Side-chain replacements in a minibinder against YybR

The target was the putative HTH-type transcriptional regulator YybR from Pseudomonadota: MSTEIRSGCPIANTLDIVGDRWSLLILRDMFNGKKTFSEFLNSPEKITTSVLTVRLNQLSATGLVQKELYQSNPKRYQYLLTDQGRDMLPVLQEMCRWANKHMPETWVAPEKFMEKRT

The starting binder was a 65-residue minibinder: DKERYVARFNRALELGRQKHGADNPRFRSIAADYTRAMSIEAEDEMDDEEALEEIIEDFAEFVFN

The predicted pose of the binder on its target:
Amino acid sequence: MSTEIRSGCPIANTLDIVGDRWSLLILRDMFNGKKTFSEFLNSPEKITTSVLTVRLNQLSATGLVQKELYQSNPKRYQYLLTDQGRDMLPVLQEMCRWANKHMPETWVAPEKFMEKRT
Amino acid sequence: DKERYVARFNRALELGRQKHGADNPRFRSIAADYTRAMSIEAEDEMDDEEALEEIIEDFAEFVFN
Repeated sequence: MSTEIRSGCPIANTLDIVGDRWSLLILRDMFNGKKTFSEFLNSPEKITTSVLTVRLNQLSATGLVQKELYQSNPKRYQYLLTDQGRDMLPVLQEMCRWANKHMPETWVAPEKFMEKRT
Repeated sequence: DKERYVARFNRALELGRQKHGADNPRFRSIAADYTRAMSIEAEDEMDDEEALEEIIEDFAEFVFN
């Protein structure tokens, strides 16, 4: 039985892509300039390589992220936001606003991040 | 060379089975997660050796420490 189609709800469909504990954090780190597998591993939430691999694969397969070669000897790859992926920025910014309002112990979202525009 | 990374992973997997027990549920769950990650990266046409190295080192840390 497939679980990929639950309804036409846009929130439900978005959650099917980024509704885990890690995908939006990877996007956060990409908006903050991280591009490589090793850079994503250096996160405050301490994502494991097994989870990171699965999440980057899904973000690439769904069109939010693009993997590209940036060095050929040795081969090194980086992950870049697509136009579709960049449009997640306002979603992340609203999560920060909501969390800072209702959970004041959370880190204050940096002005640099909150002032970004798509 | 992806084949070297896959061989290194399979070696760590075998040693982990010996150390933790092949039927240990925690080991089996963790090994399945890392095996899936290796499969994704090994099948990727974009030979991401950085990712392969990191997955192997992360799994080896679990196995040996």

The site had two parts. The binder's second and third helices lay against a helical surface of the target that included F37, S38, L41, T49, S50, T53, V54 and N57. The acidic loop joining those two binder helices met target K67 and Y77, both on strands, and K75, in a loop. All structures and effects described here were predicted, and none was measured.

The first design carried D47A, which removed a salt bridge from the binder's loop to target K75. Set against the running best, at this point the starting sequence, it was predicted to be a far weaker binder. The model could not place it reliably on the target, suggesting that the aspartate helped anchor or shape the loop.

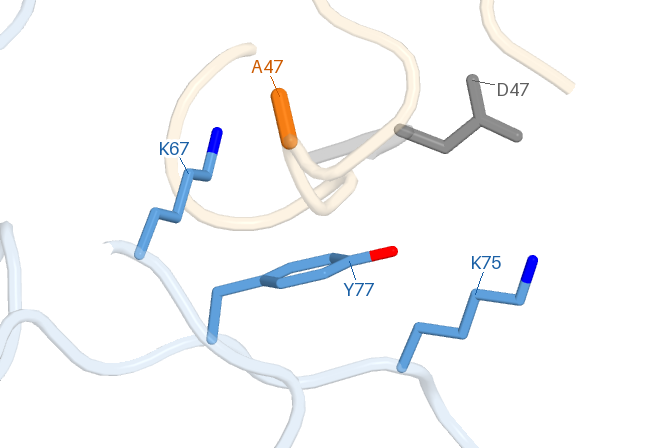
D47A overlaid on the earlier pose near target K67, K75 and Y77, with the old side chain gray, the new one orange and target residues blue. Throughout, dashed lines are the polar contacts of just the one model drawn; a bond that most other predictions lack is treated as absent in the text.

A51G removed a methyl group in the binder's third helix that had rested against target F37. The replacement was predicted to impair binding severely. No dependable binding arrangement emerged. Glycine offers no side chain and tends to loosen helices, and either effect could have been responsible.

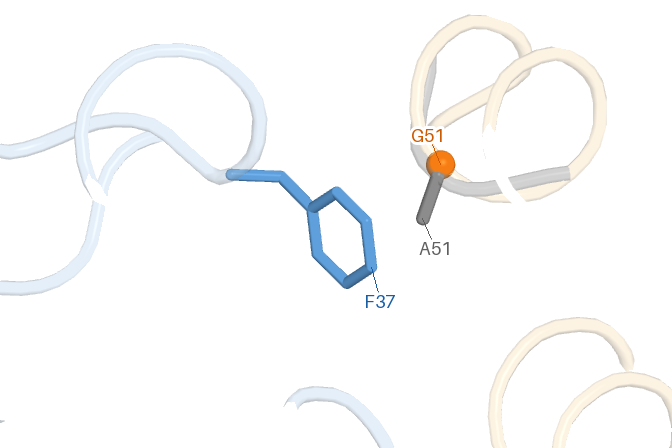
A51G overlaid on the earlier pose beside target F37.

M46H/D58E changed two binder positions. In the loop, M46 had touched target K67 and Y77, with a backbone hydrogen bond to Y77. In the third helix, D58 had hydrogen-bonded to the backbone and side chain of target T49. With the running best as the baseline, the pair sharply lowered computed affinity. The binder's placement became uncertain, and this design alone could not separate the two effects.

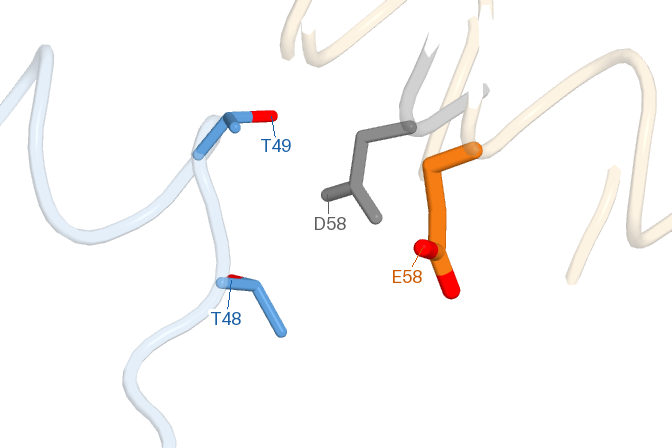
D58E overlaid on the earlier pose near target T48 and T49.

E50L put leucine in the third helix where glutamate had hydrogen-bonded to target S38. Predicted binding worsened greatly. No convincing complex formed, perhaps because this position needed a polar or charged group.

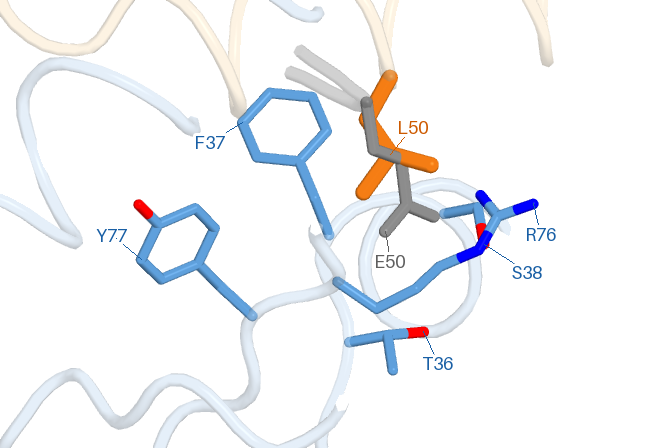
E50L with target F37, S38, R76 and Y77.

D58H exchanged the aspartate bonded to target T49 for histidine. Modelled binding came out far weaker than for the running best. The new contacts could not be trusted, but a bulky, mostly neutral ring was probably a poor substitute for a carboxylate accepting hydrogen bonds.

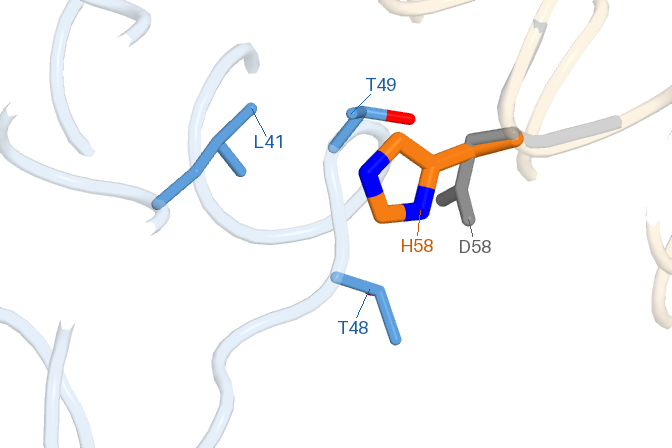
D58H overlaid on the earlier pose near target L41, T48 and T49.

I55Q replaced a third-helix isoleucine that had only grazed target F37, T49 and T53. The variant was predicted to bind far worse. It found no well-defined position on the target. Such light contacts hardly explained the loss, although a nonpolar side chain may have been needed to seat the helix.

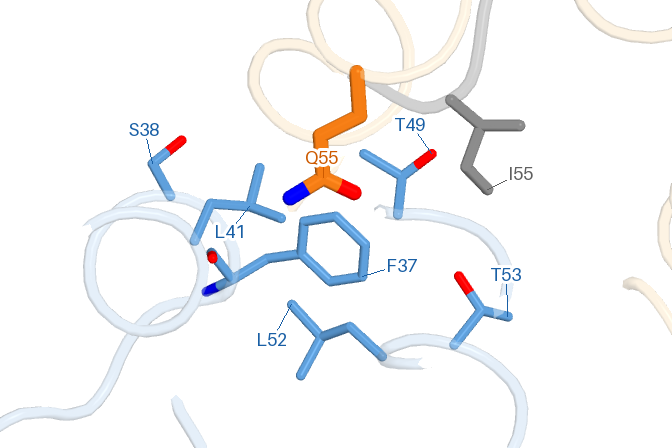
I55Q overlaid on the earlier pose near target F37, T49 and T53.

D58E, now alone, lengthened the acid bonded to target T49 by one methylene. Set against the running best, this variant was a far stronger binder in the prediction, and it was carried forward. E58 kept the hydrogen bonds and also reached target T48. Elsewhere, binder E50 settled against target S38, while binder D48 lost its contact and salt bridge with target K67. The extra reach may have eased the fit in this background. The result also pointed to M46H as the likely problem in the earlier pair.

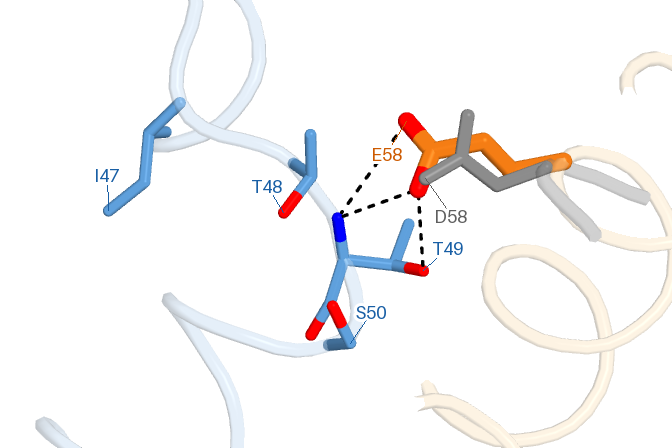
D58E with target T48, T49 and S50.

F62R replaced a third-helix phenylalanine that had no consistent contact with the target. It was predicted to make little difference to binding, and the running best stayed unchanged. R62 merely brushed target T48. The salt bridge from binder D48 to target K67 returned, among other shifts, without a net benefit.

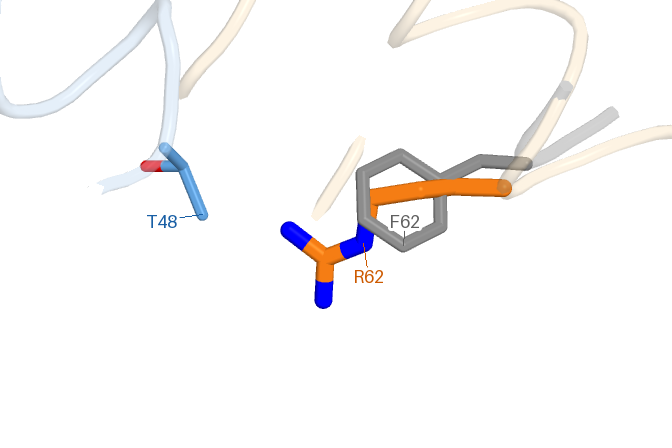
F62R beside target T48.

E54L/F62R combined that replacement with one at binder E54, which had lain against target F37 and L41 and hydrogen-bonded to S38. Relative to the running best, the pair raised predicted affinity, and both replacements were kept. L54 nestled against all three target residues, while R62 again only skimmed T48. Since F62R alone had been neutral, leucine probably supplied the gain by matching the nonpolar F37 and L41, though a joint effect remained possible.

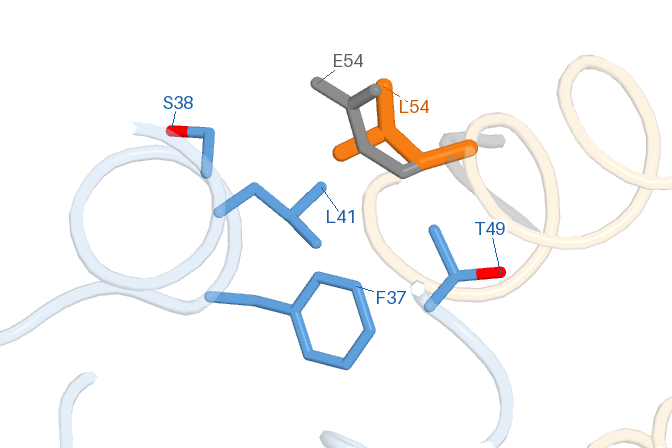
E54L with target F37, S38 and L41.

I55H replaced the isoleucine that by now rested against target T49. Computed binding worsened greatly. H55 hydrogen-bonded to target T49 and T53, but binder E41 lost its salt bridge to target K67. Together with I55Q, this suggested that the position suited a nonpolar side chain. New hydrogen bonds do not always repay the cost of taking a polar group out of water.

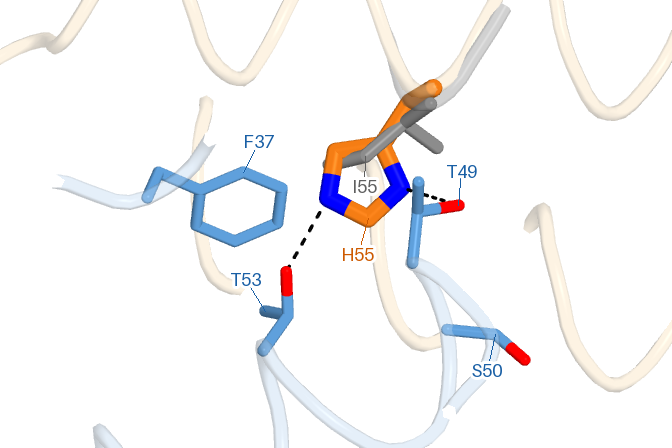
I55H with target F37, T49 and T53.

Y34F/E41A altered the second helix, where Y34 had touched target S50 and E41 had formed a salt bridge with target K67. Predicted binding came out weaker than for the running best. F34 still touched S50, whereas A41 lost the bridge and scarcely reached target T53. The missing charge was a plausible cause, but neither replacement was tested alone.

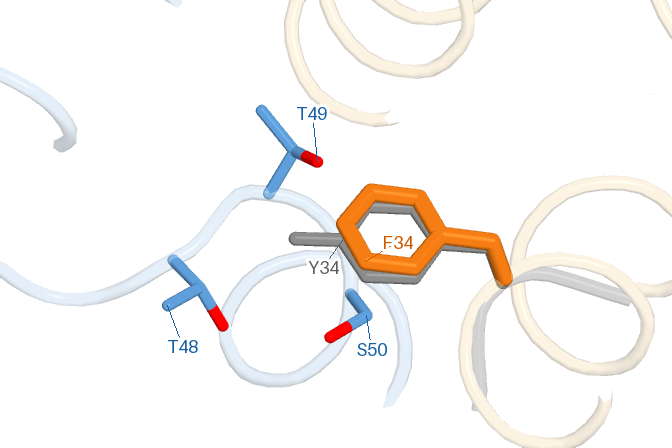
Y34F with target T48, T49 and S50.

M46Y replaced the loop methionine lying against target K67 and Y77. The variant was predicted to bind better and became the running best. Y46 kept both contacts and added a hydrogen bond to the backbone of K67, although binder L54 lost touch with target L41. Tyrosine probably combined a broad packing surface with a hydroxyl that reached farther than histidine could.

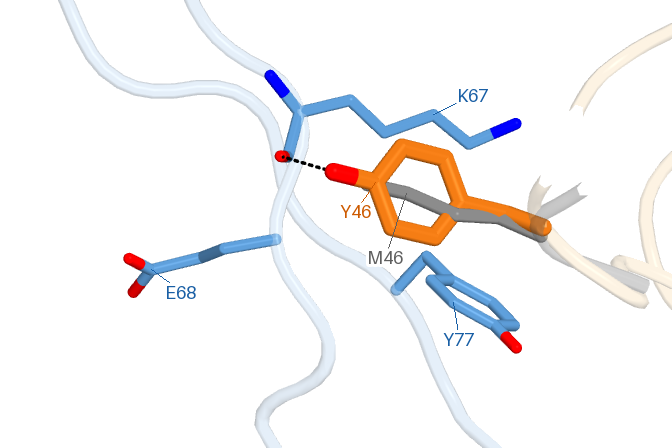
M46Y with target K67, E68 and Y77.

E58D shortened the glutamate that touched target T48 and bonded to T49. Set against the running best, it was a roughly equivalent binder in the model, and E58 was retained. D58 kept the T49 hydrogen bonds but lost T48. Binder D47 gained contact with target K75, and binder D44 lost its bridge to target K67. The contacts did not explain why length had mattered so much earlier; the intervening replacements may have made it less important.

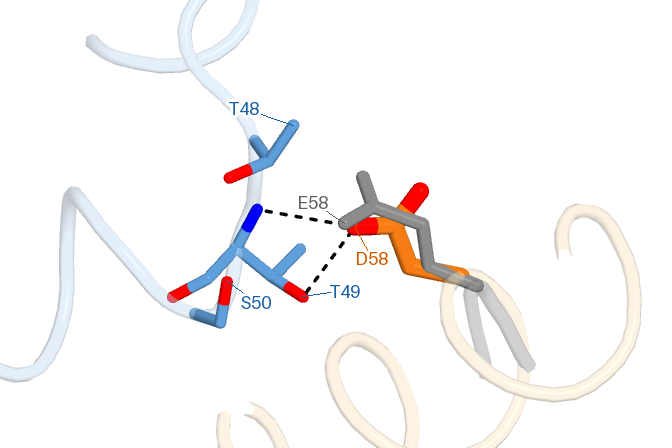
E58D with target T48, T49 and S50.

D44Y replaced a loop aspartate that formed a salt bridge with target K67. It was predicted to impair binding. Y44 leaned on K67 and hydrogen-bonded to target N57, while binder Y46 lost its packing against K67. The new contacts apparently did not make up for the lost charge pair and the disturbed neighbor.

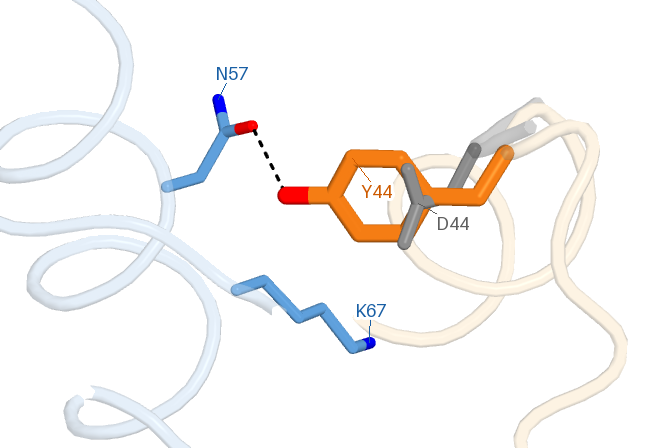
D44Y with target N57 and K67.

A37Q enlarged a second-helix alanine that sat against target S50 and T53. Compared with the running best, it lowered expected affinity steeply. The model settled on no reliable complex, possibly because glutamine could not fit where the helices approached closely.

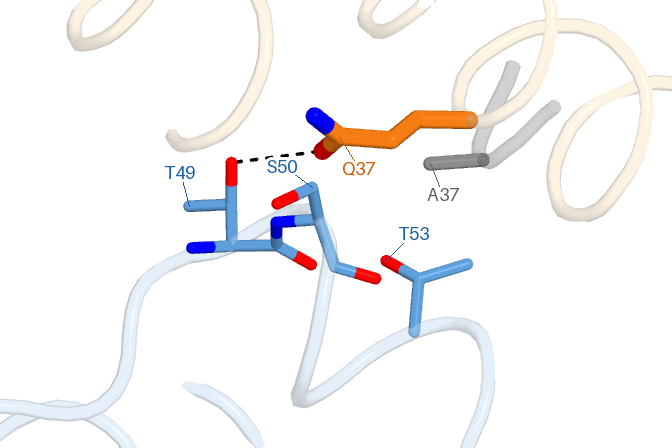
A37Q overlaid on the earlier pose near target T49, S50 and T53.

I40M replaced a second-helix isoleucine tucked against target T53, V54 and N57. Predicted binding worsened. M40 touched the same residues, so the contacts gave no explanation, though the stiffer, branched isoleucine may have fitted more snugly.

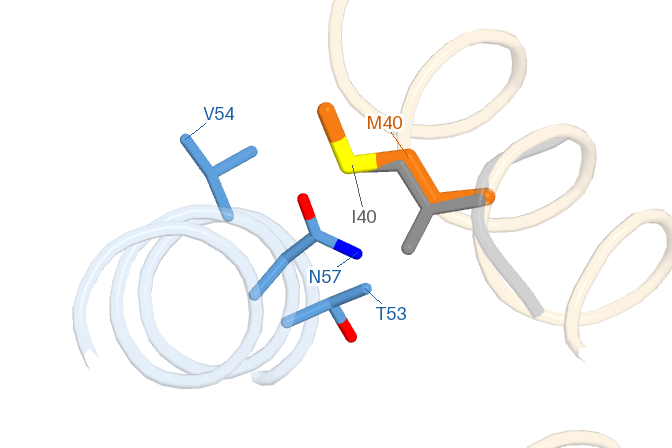
I40M with target T53, V54 and N57.

The best design overall carried M46Y/E54L/D58E/F62R and was predicted to bind far better than the start, with a confidently modelled interface: DKERYVARFNRALELGRQKHGADNPRFRSIAADYTRAMSIEAEDEYDDEEALELIIEEFAERVFN

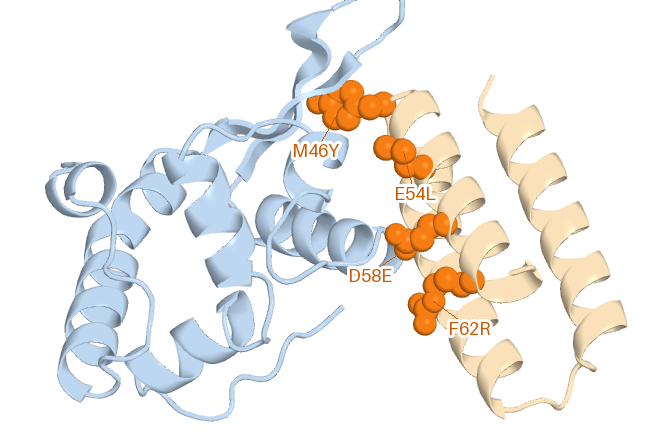
The final complex, with the target pale blue, the binder pale orange and the side chains that differ from the start as orange spheres.

On the target's helical surface, the predictions favored close nonpolar packing: alanine at binder positions 37 and 51, isoleucine at 40 and 55, and leucine at 54 beside target F37. They also favored a carboxylate at binder position 58 to hydrogen-bond with target T49, glutamate being much better than aspartate in the starting background and about equal later. Binder position 62 appeared to matter little.

Near the target's strands, the predictions favored tyrosine at binder position 46, surrounded by acids. In the final complex, binder E41, D44 and D48 paired with target K67, binder E50 paired with target R76, and binder D47 made a backbone hydrogen bond to target Y77. The predictions argued against removing the acids at binder positions 44, 47, 50 and 58, and against glutamine at 37, methionine at 40, glycine at 51, polar side chains at 55 and, probably, histidine at 46.